# Redesigning a minibinder against a DUF2726 protein

This site on a DUF2726 domain-containing protein from Oscillospiraceae mixes lysines and arginines with aromatic rings across helices and loops. A binder must bury nonpolar surface without stranding the charges beside it. All structures and effects described here are model predictions, untested by experiment.

Target sequence: MEKAYKSKWLFTYNEKAEFKKIKEITDKYGLYVFAKVRLLDLIEPIRNNPKYKTYFYKIQAKHVDFVICSPSLVAKIIIEIDDNSHKQAARQERDQFVNTALKAAGYKTLRYYSIDVPQLEKIIIKTFNIDLATTKQ

Starting binder sequence: NMKEEMLQVLEDLIKMSPGLFKDLYDYLKKNGVKNGEQFKEKFYEFLETDEIDEDQKAMLRKLFEDLLMYVPLEELYRFFMETMEKLQ

Every replacement is in the 88-residue binder, and its contact partners are target residues. Each mutant is built from and compared with the incumbent, the best design so far.

## 1. Q56D

Q56, in binder helix 4, only grazes target A90 and R91. The replacement is predicted to leave binding essentially unchanged and is not kept. D56 forms a salt bridge with target R94, perhaps gaining no more than it costs to shed water from both charges.

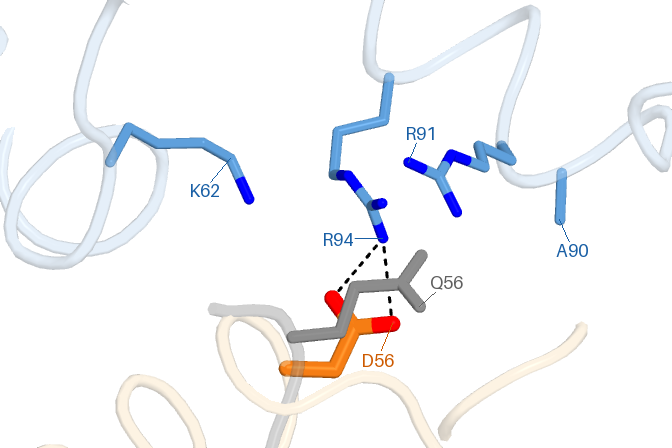
Q56D near target K62, R91 and R94, with the old side chain gray, the new one orange and target residues blue. Each close-up shows one of several predicted models, with close polar atoms joined by dashes; only those that persist from model to model count as bonds in the text.

## 2. D53W

Loop residue D53 forms a salt bridge with target R91. With tryptophan, predicted binding stays about level, and the incumbent stands. W53 lies against target R91 and R94, so contact with the arginines may offset the lost charge pair.

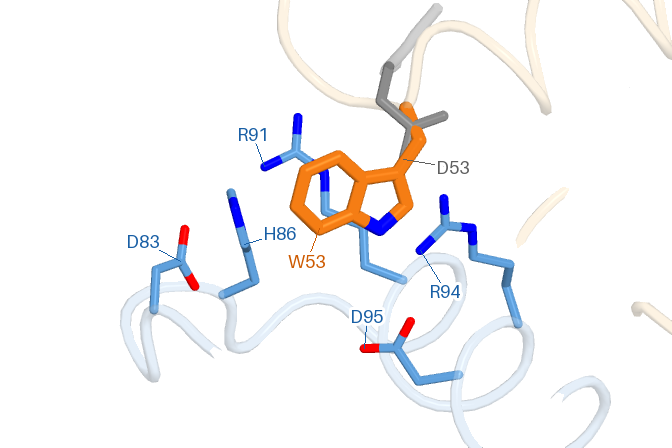
D53W near target H86, R91 and R94.

## 3. D55E/Q56D

In helix 4, D55 contacts target A61 and K62 and pairs with R94, while Q56 skims A90 and R91. Together the replacements are predicted to improve binding, and both are kept. E55 hydrogen-bonds to target H63, including its backbone, and D56 bridges to target K62 and R94. Since Q56D alone was neutral, glutamate's longer reach probably matters, possibly with D56 taking over R94.

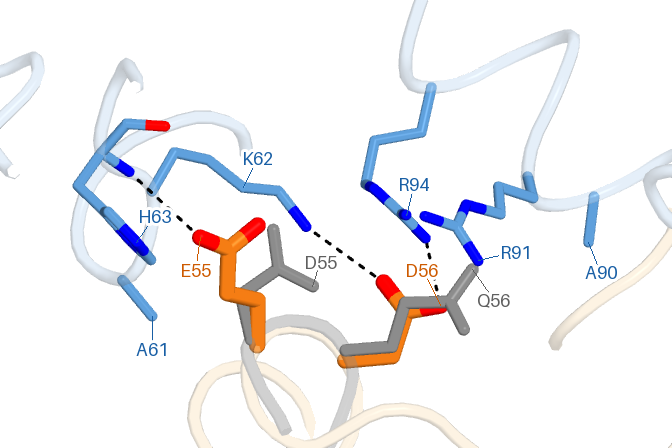
D55E/Q56D near target K62, H63 and R94.

## 4. P18A/E55K

P18 in helix 2 rests against target E93, and E55 engages A61, K62 and H63. This mutant is predicted to impair binding severely and is dropped. It cannot be placed reliably. Lysine facing a basic patch is a plausible cause, though losing proline may contribute.

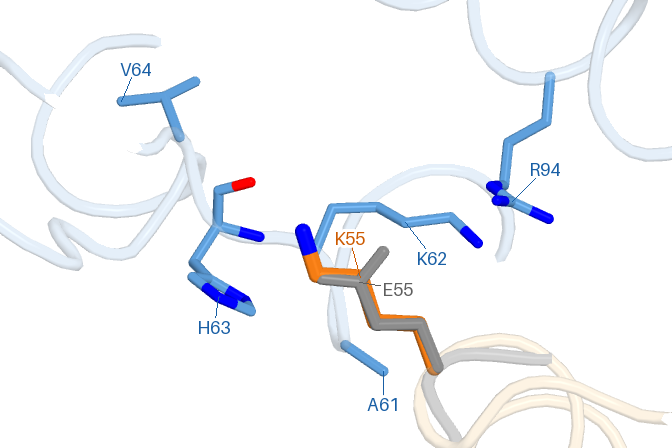
E55K laid onto the incumbent's pose, near target K62, H63 and R94.

## 5. E5D/L13F/S17L/D53L

In helix 1, E5 pairs with target K53, and L13 nestles among T54, Y57 and K58. In the loops, S17 hydrogen-bonds to target K58, and D53 now pairs with R94. The set is predicted to impair binding greatly and is discarded. With no dependable arrangement to inspect, lost polar bonds and crowding by phenylalanine remain guesses.

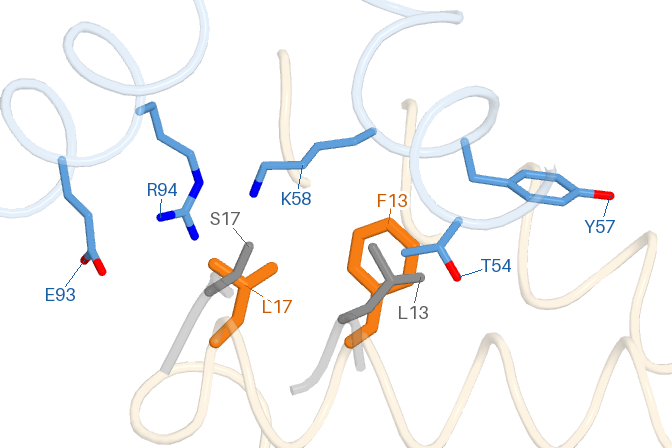
L13F and S17L near target T54, Y57 and K58.

## 6. D56S/K62V

D56 bridges to target K62 and R94, while the binder's own K62, in helix 4, touches target Y57 and Q60. Little change in binding is predicted, and neither replacement is kept. S56 hydrogen-bonds to target R94 and V62 retains Q60, suggesting that these charges are dispensable here.

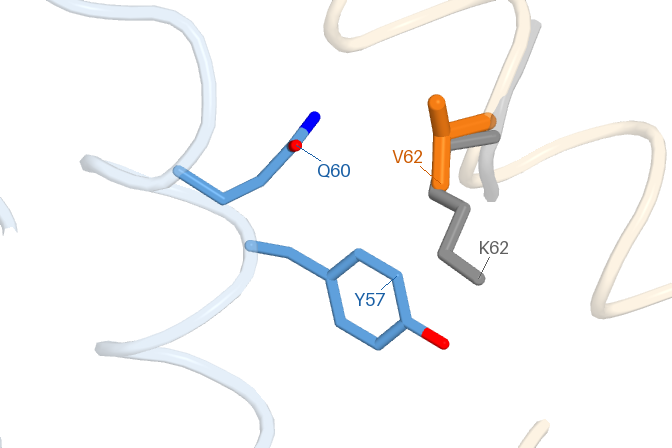
K62V beside target Y57 and Q60.

## 7. G19A

G19, in helix 2, has scant contact with target A90 and E93. Alanine is predicted to improve binding and enters the incumbent. A19 meets target A89, A90 and E93, and its backbone hydrogen-bonds to E93. The methyl group probably fills a small gap while steadying the helix.

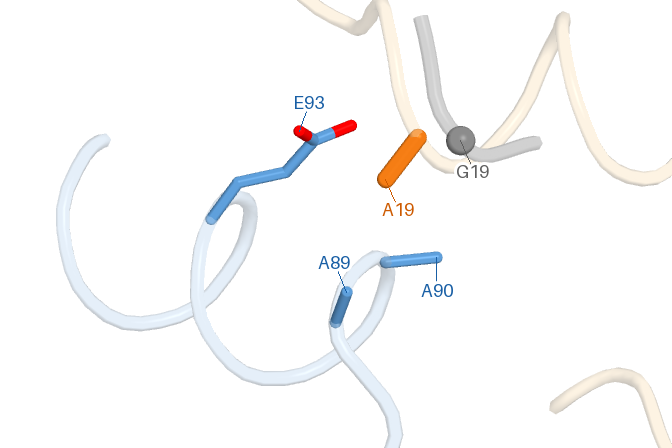
G19A beside target A89, A90 and E93.

## 8. A19F/L20V/K62Y/D66V

A19 sits against target A89, A90 and E93, with L20 also on A90. In helix 4, binder K62 touches target Y57, and D66 hydrogen-bonds to it. The combination is predicted to impair binding and is set aside. Y62 adds target Q60, but the hydrogen bonds from positions 19 and 66 vanish, and both valines make only glancing contact. Any of these losses could be responsible.

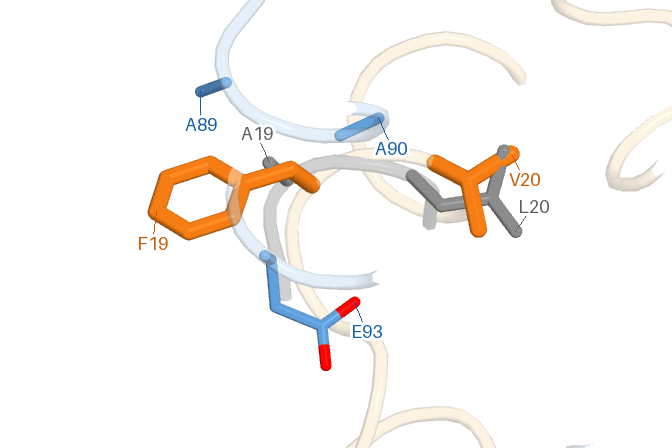
A19F and L20V beside target A89, A90 and E93.

## 9. D12E/M16F

In helix 1, D12 touches target T54, and M16 touches T54 and Y55. The pair is predicted to impair binding, so the incumbent remains. E12 adds target K51 and a hydrogen bond to T54, while F16 extends to K51, K58 and F97. Despite these gains, binder E55 loses a salt bridge to target K62, so the rigid ring may shift the fit.

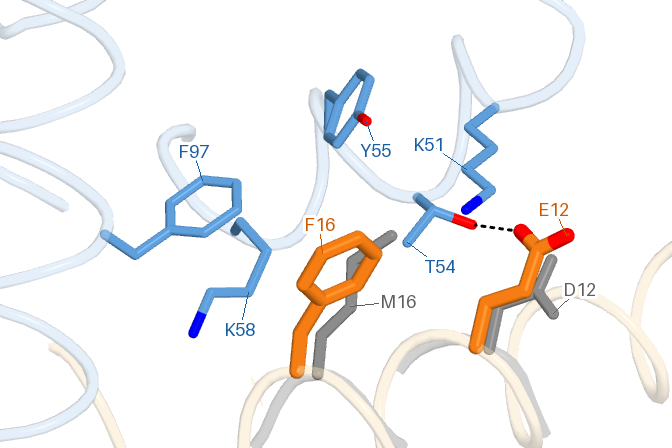
D12E/M16F near target K51, T54, Y55 and F97.

## 10. E55L

E55 contacts target A61, pairs with K62 and hydrogen-bonds to the H63 backbone. Leucine is predicted to impair binding sharply and is not retained. L55 touches target K62 and R94 but can form neither polar bond, and binder D53 and D56 lose packing against R94. This isolated change suggests that the carboxylate anchors the region.

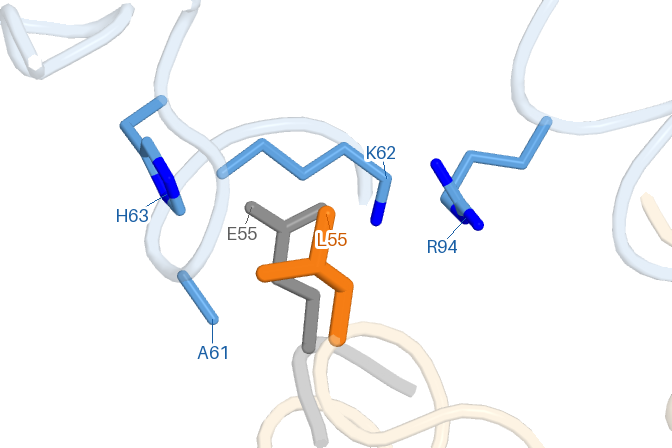
E55L near target K62, H63 and R94.

## 11. D12N/P18M/E55Q/A58Y

D12 touches target T54, P18 touches E93, and E55 engages A61, K62 and H63. A58, in helix 4, brushes target Q60 and A61. These replacements are predicted to impair binding heavily, and none is kept. Y58 gains contact and Q55 hydrogen-bonds to target H63 and R94, but the salt bridge to target K62 disappears. That fits a need for charge at position 55, without isolating it.

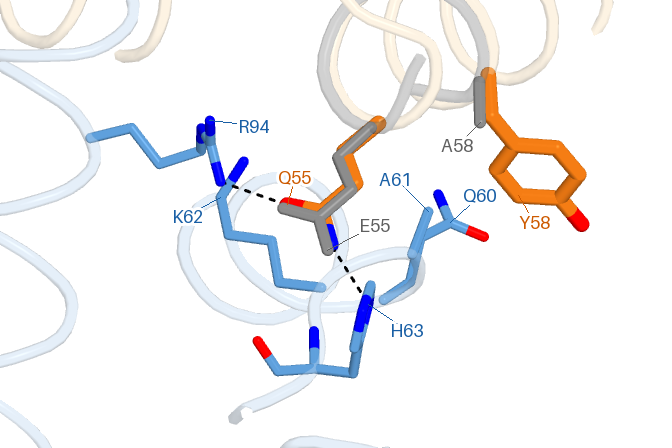
E55Q and A58Y near target Q60, A61, K62 and H63.

## 12. L13F/L20V/D56Y/L63H

L13 contacts target T54, Y57 and K58, L20 contacts A90, and D56 pairs with R94. L63, in helix 4, lies against target Y57. The mutant is predicted to impair binding drastically and is dropped. Its placement is uncertain, as in mutant 5, which shares L13F. That casts suspicion on the ring but proves nothing.

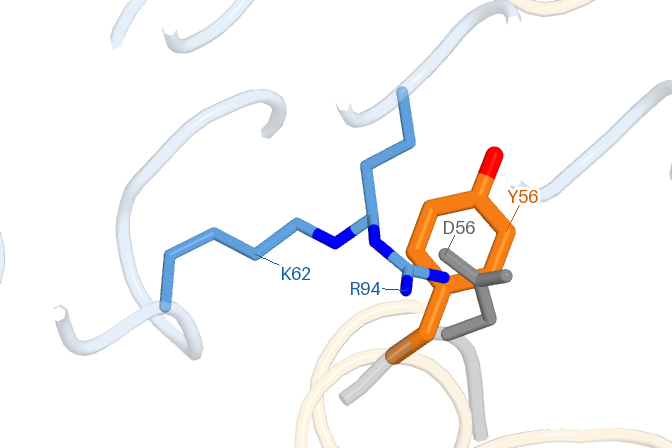
D56Y laid onto the incumbent's pose, near target K62 and R94.

## 13. E5K/L13I/L20A/K62N

E5 pairs with target K53, L13 contacts T54, Y57 and K58, and L20 meets A90. Binder K62 touches target Y57. The set is predicted to impair binding, leaving the incumbent in place. K5 disengages, I13 loses target K58, A20 scarcely reaches A90, and N62 trades Y57 for a hydrogen bond to Q60. Charge reversal and thinner packing may both count.

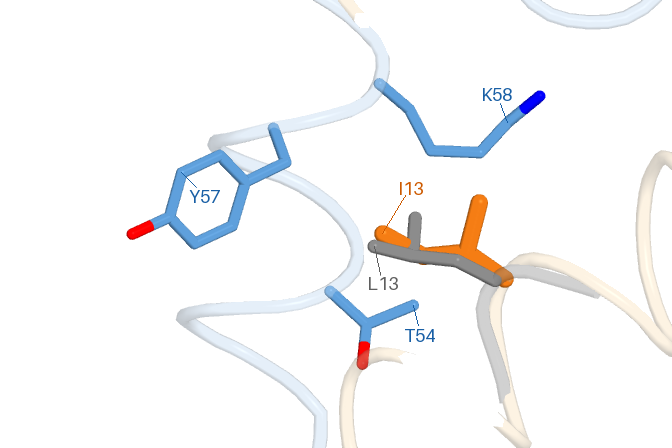
L13I beside target T54, Y57 and K58.

## 14. E11K/D12E/M59E/L76A

E11 in helix 1 and L76 in helix 5 make no lasting target contact. D12 touches target T54, and M59 in helix 4 touches Y57. This mutant is predicted to improve binding and becomes the incumbent. E59 forms salt bridges with target K58 and K62, and E12 again reaches K51 and hydrogen-bonds to T54, while K11 and A76 stay off the interface. The glutamates are the likeliest contributors, which would point to M16F as the liability in mutant 9.

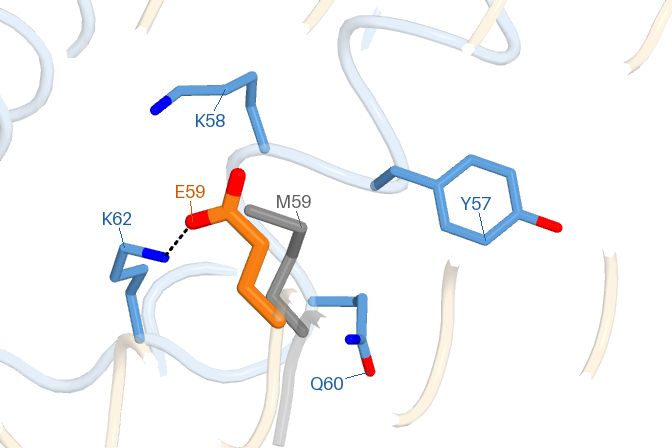
M59E near target Y57, K58 and K62.

## 15. K62V/L63F

Binder K62 contacts target Y57 and Q60, while L63 now hardly reaches Y57. The pair is predicted to improve binding, and both carry forward. V62 retains both partners, and F63 presses against target Y57. Fuller aromatic contact is a plausible reason, though removing a lysine near this basic surface could also help.

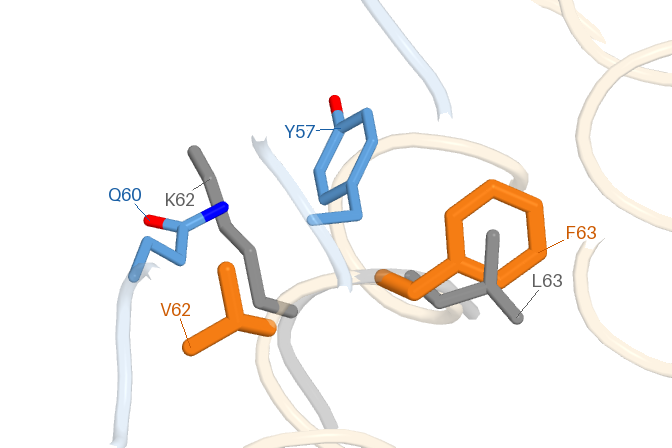
K62V/L63F beside target Y57 and Q60.

## 16. A19R/E51K

A19 touches target A89 and A90, and its backbone hydrogen-bonds to E93. Loop residue E51 makes a backbone hydrogen bond to target Q88. The replacements are predicted to impair binding and are not kept. R19 adds contact with target E93 without a salt bridge, and K51 in the binder loses the Q88 bond. Extra positive charge near the target's arginines may be unfavorable.

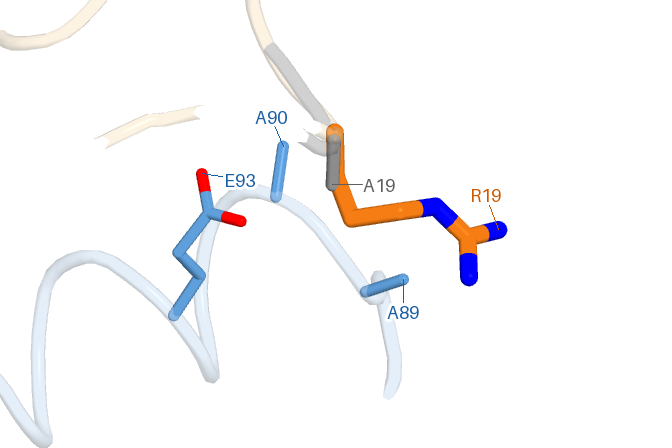
A19R beside target A89, A90 and E93.

## 17. E12L

E12 contacts target K51 and hydrogen-bonds to T54. Leucine is predicted to impair binding, so glutamate stays. L12 touches both residues but cannot make the hydrogen bond, and binder V9 loses target T54. Nonpolar contact alone seems insufficient here.

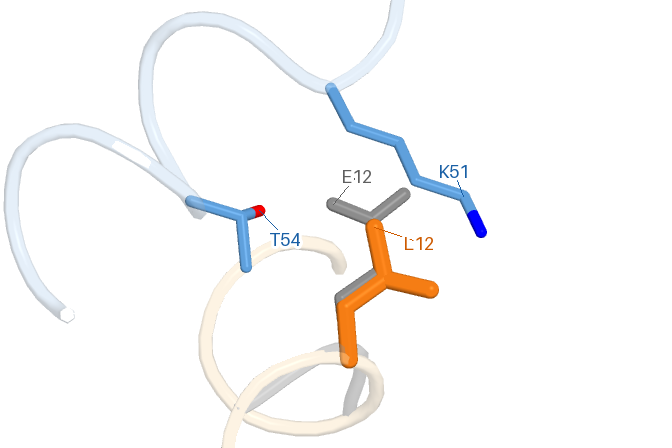
E12L beside target K51 and T54.

## What the target wants

The best design is mutant 15, carrying E11K/D12E/G19A/D55E/Q56D/M59E/K62V/L63F/L76A. It is predicted to improve binding greatly over the start, with a confidently modelled interface.

Final binder sequence: NMKEEMLQVLKELIKMSPALFKDLYDYLKKNGVKNGEQFKEKFYEFLETDEIDEEDKAELRVFFEDLLMYVPLEEAYRFFMETMEKLQ

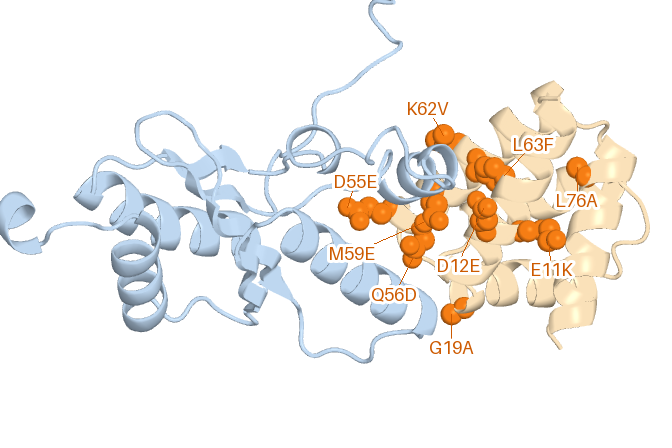
The final complex, with the target pale blue, the binder pale orange and side chains that differ from the start as orange spheres.

The predictions favor acidic side chains facing the target's basic patch. The clearest case is binder E55, which engages target K62, H63 and R94. Binder E59 pairs with target K58 and K62, though its effect is not isolated. Binder D53 and D56 meet the arginines but appear more tolerant of change. Along helix 1, binder E12 supplies a favored hydrogen bond to target T54, and E5 pairs with K53.

Target Y57 is the nonpolar hub, surrounded by binder M6, V9, L13, V62 and F63, with a hydrogen bond from D66. Against target A89 and A90, the predictions favor a small alanine at binder position 19, beside L20.

They argue against leucine at binder positions 12 and 55. More tentatively, from combined replacements, they disfavor other non-acidic residues at 55, added positive charge at the interface, bulky side chains at 13, 16 and 19, and smaller ones at 20.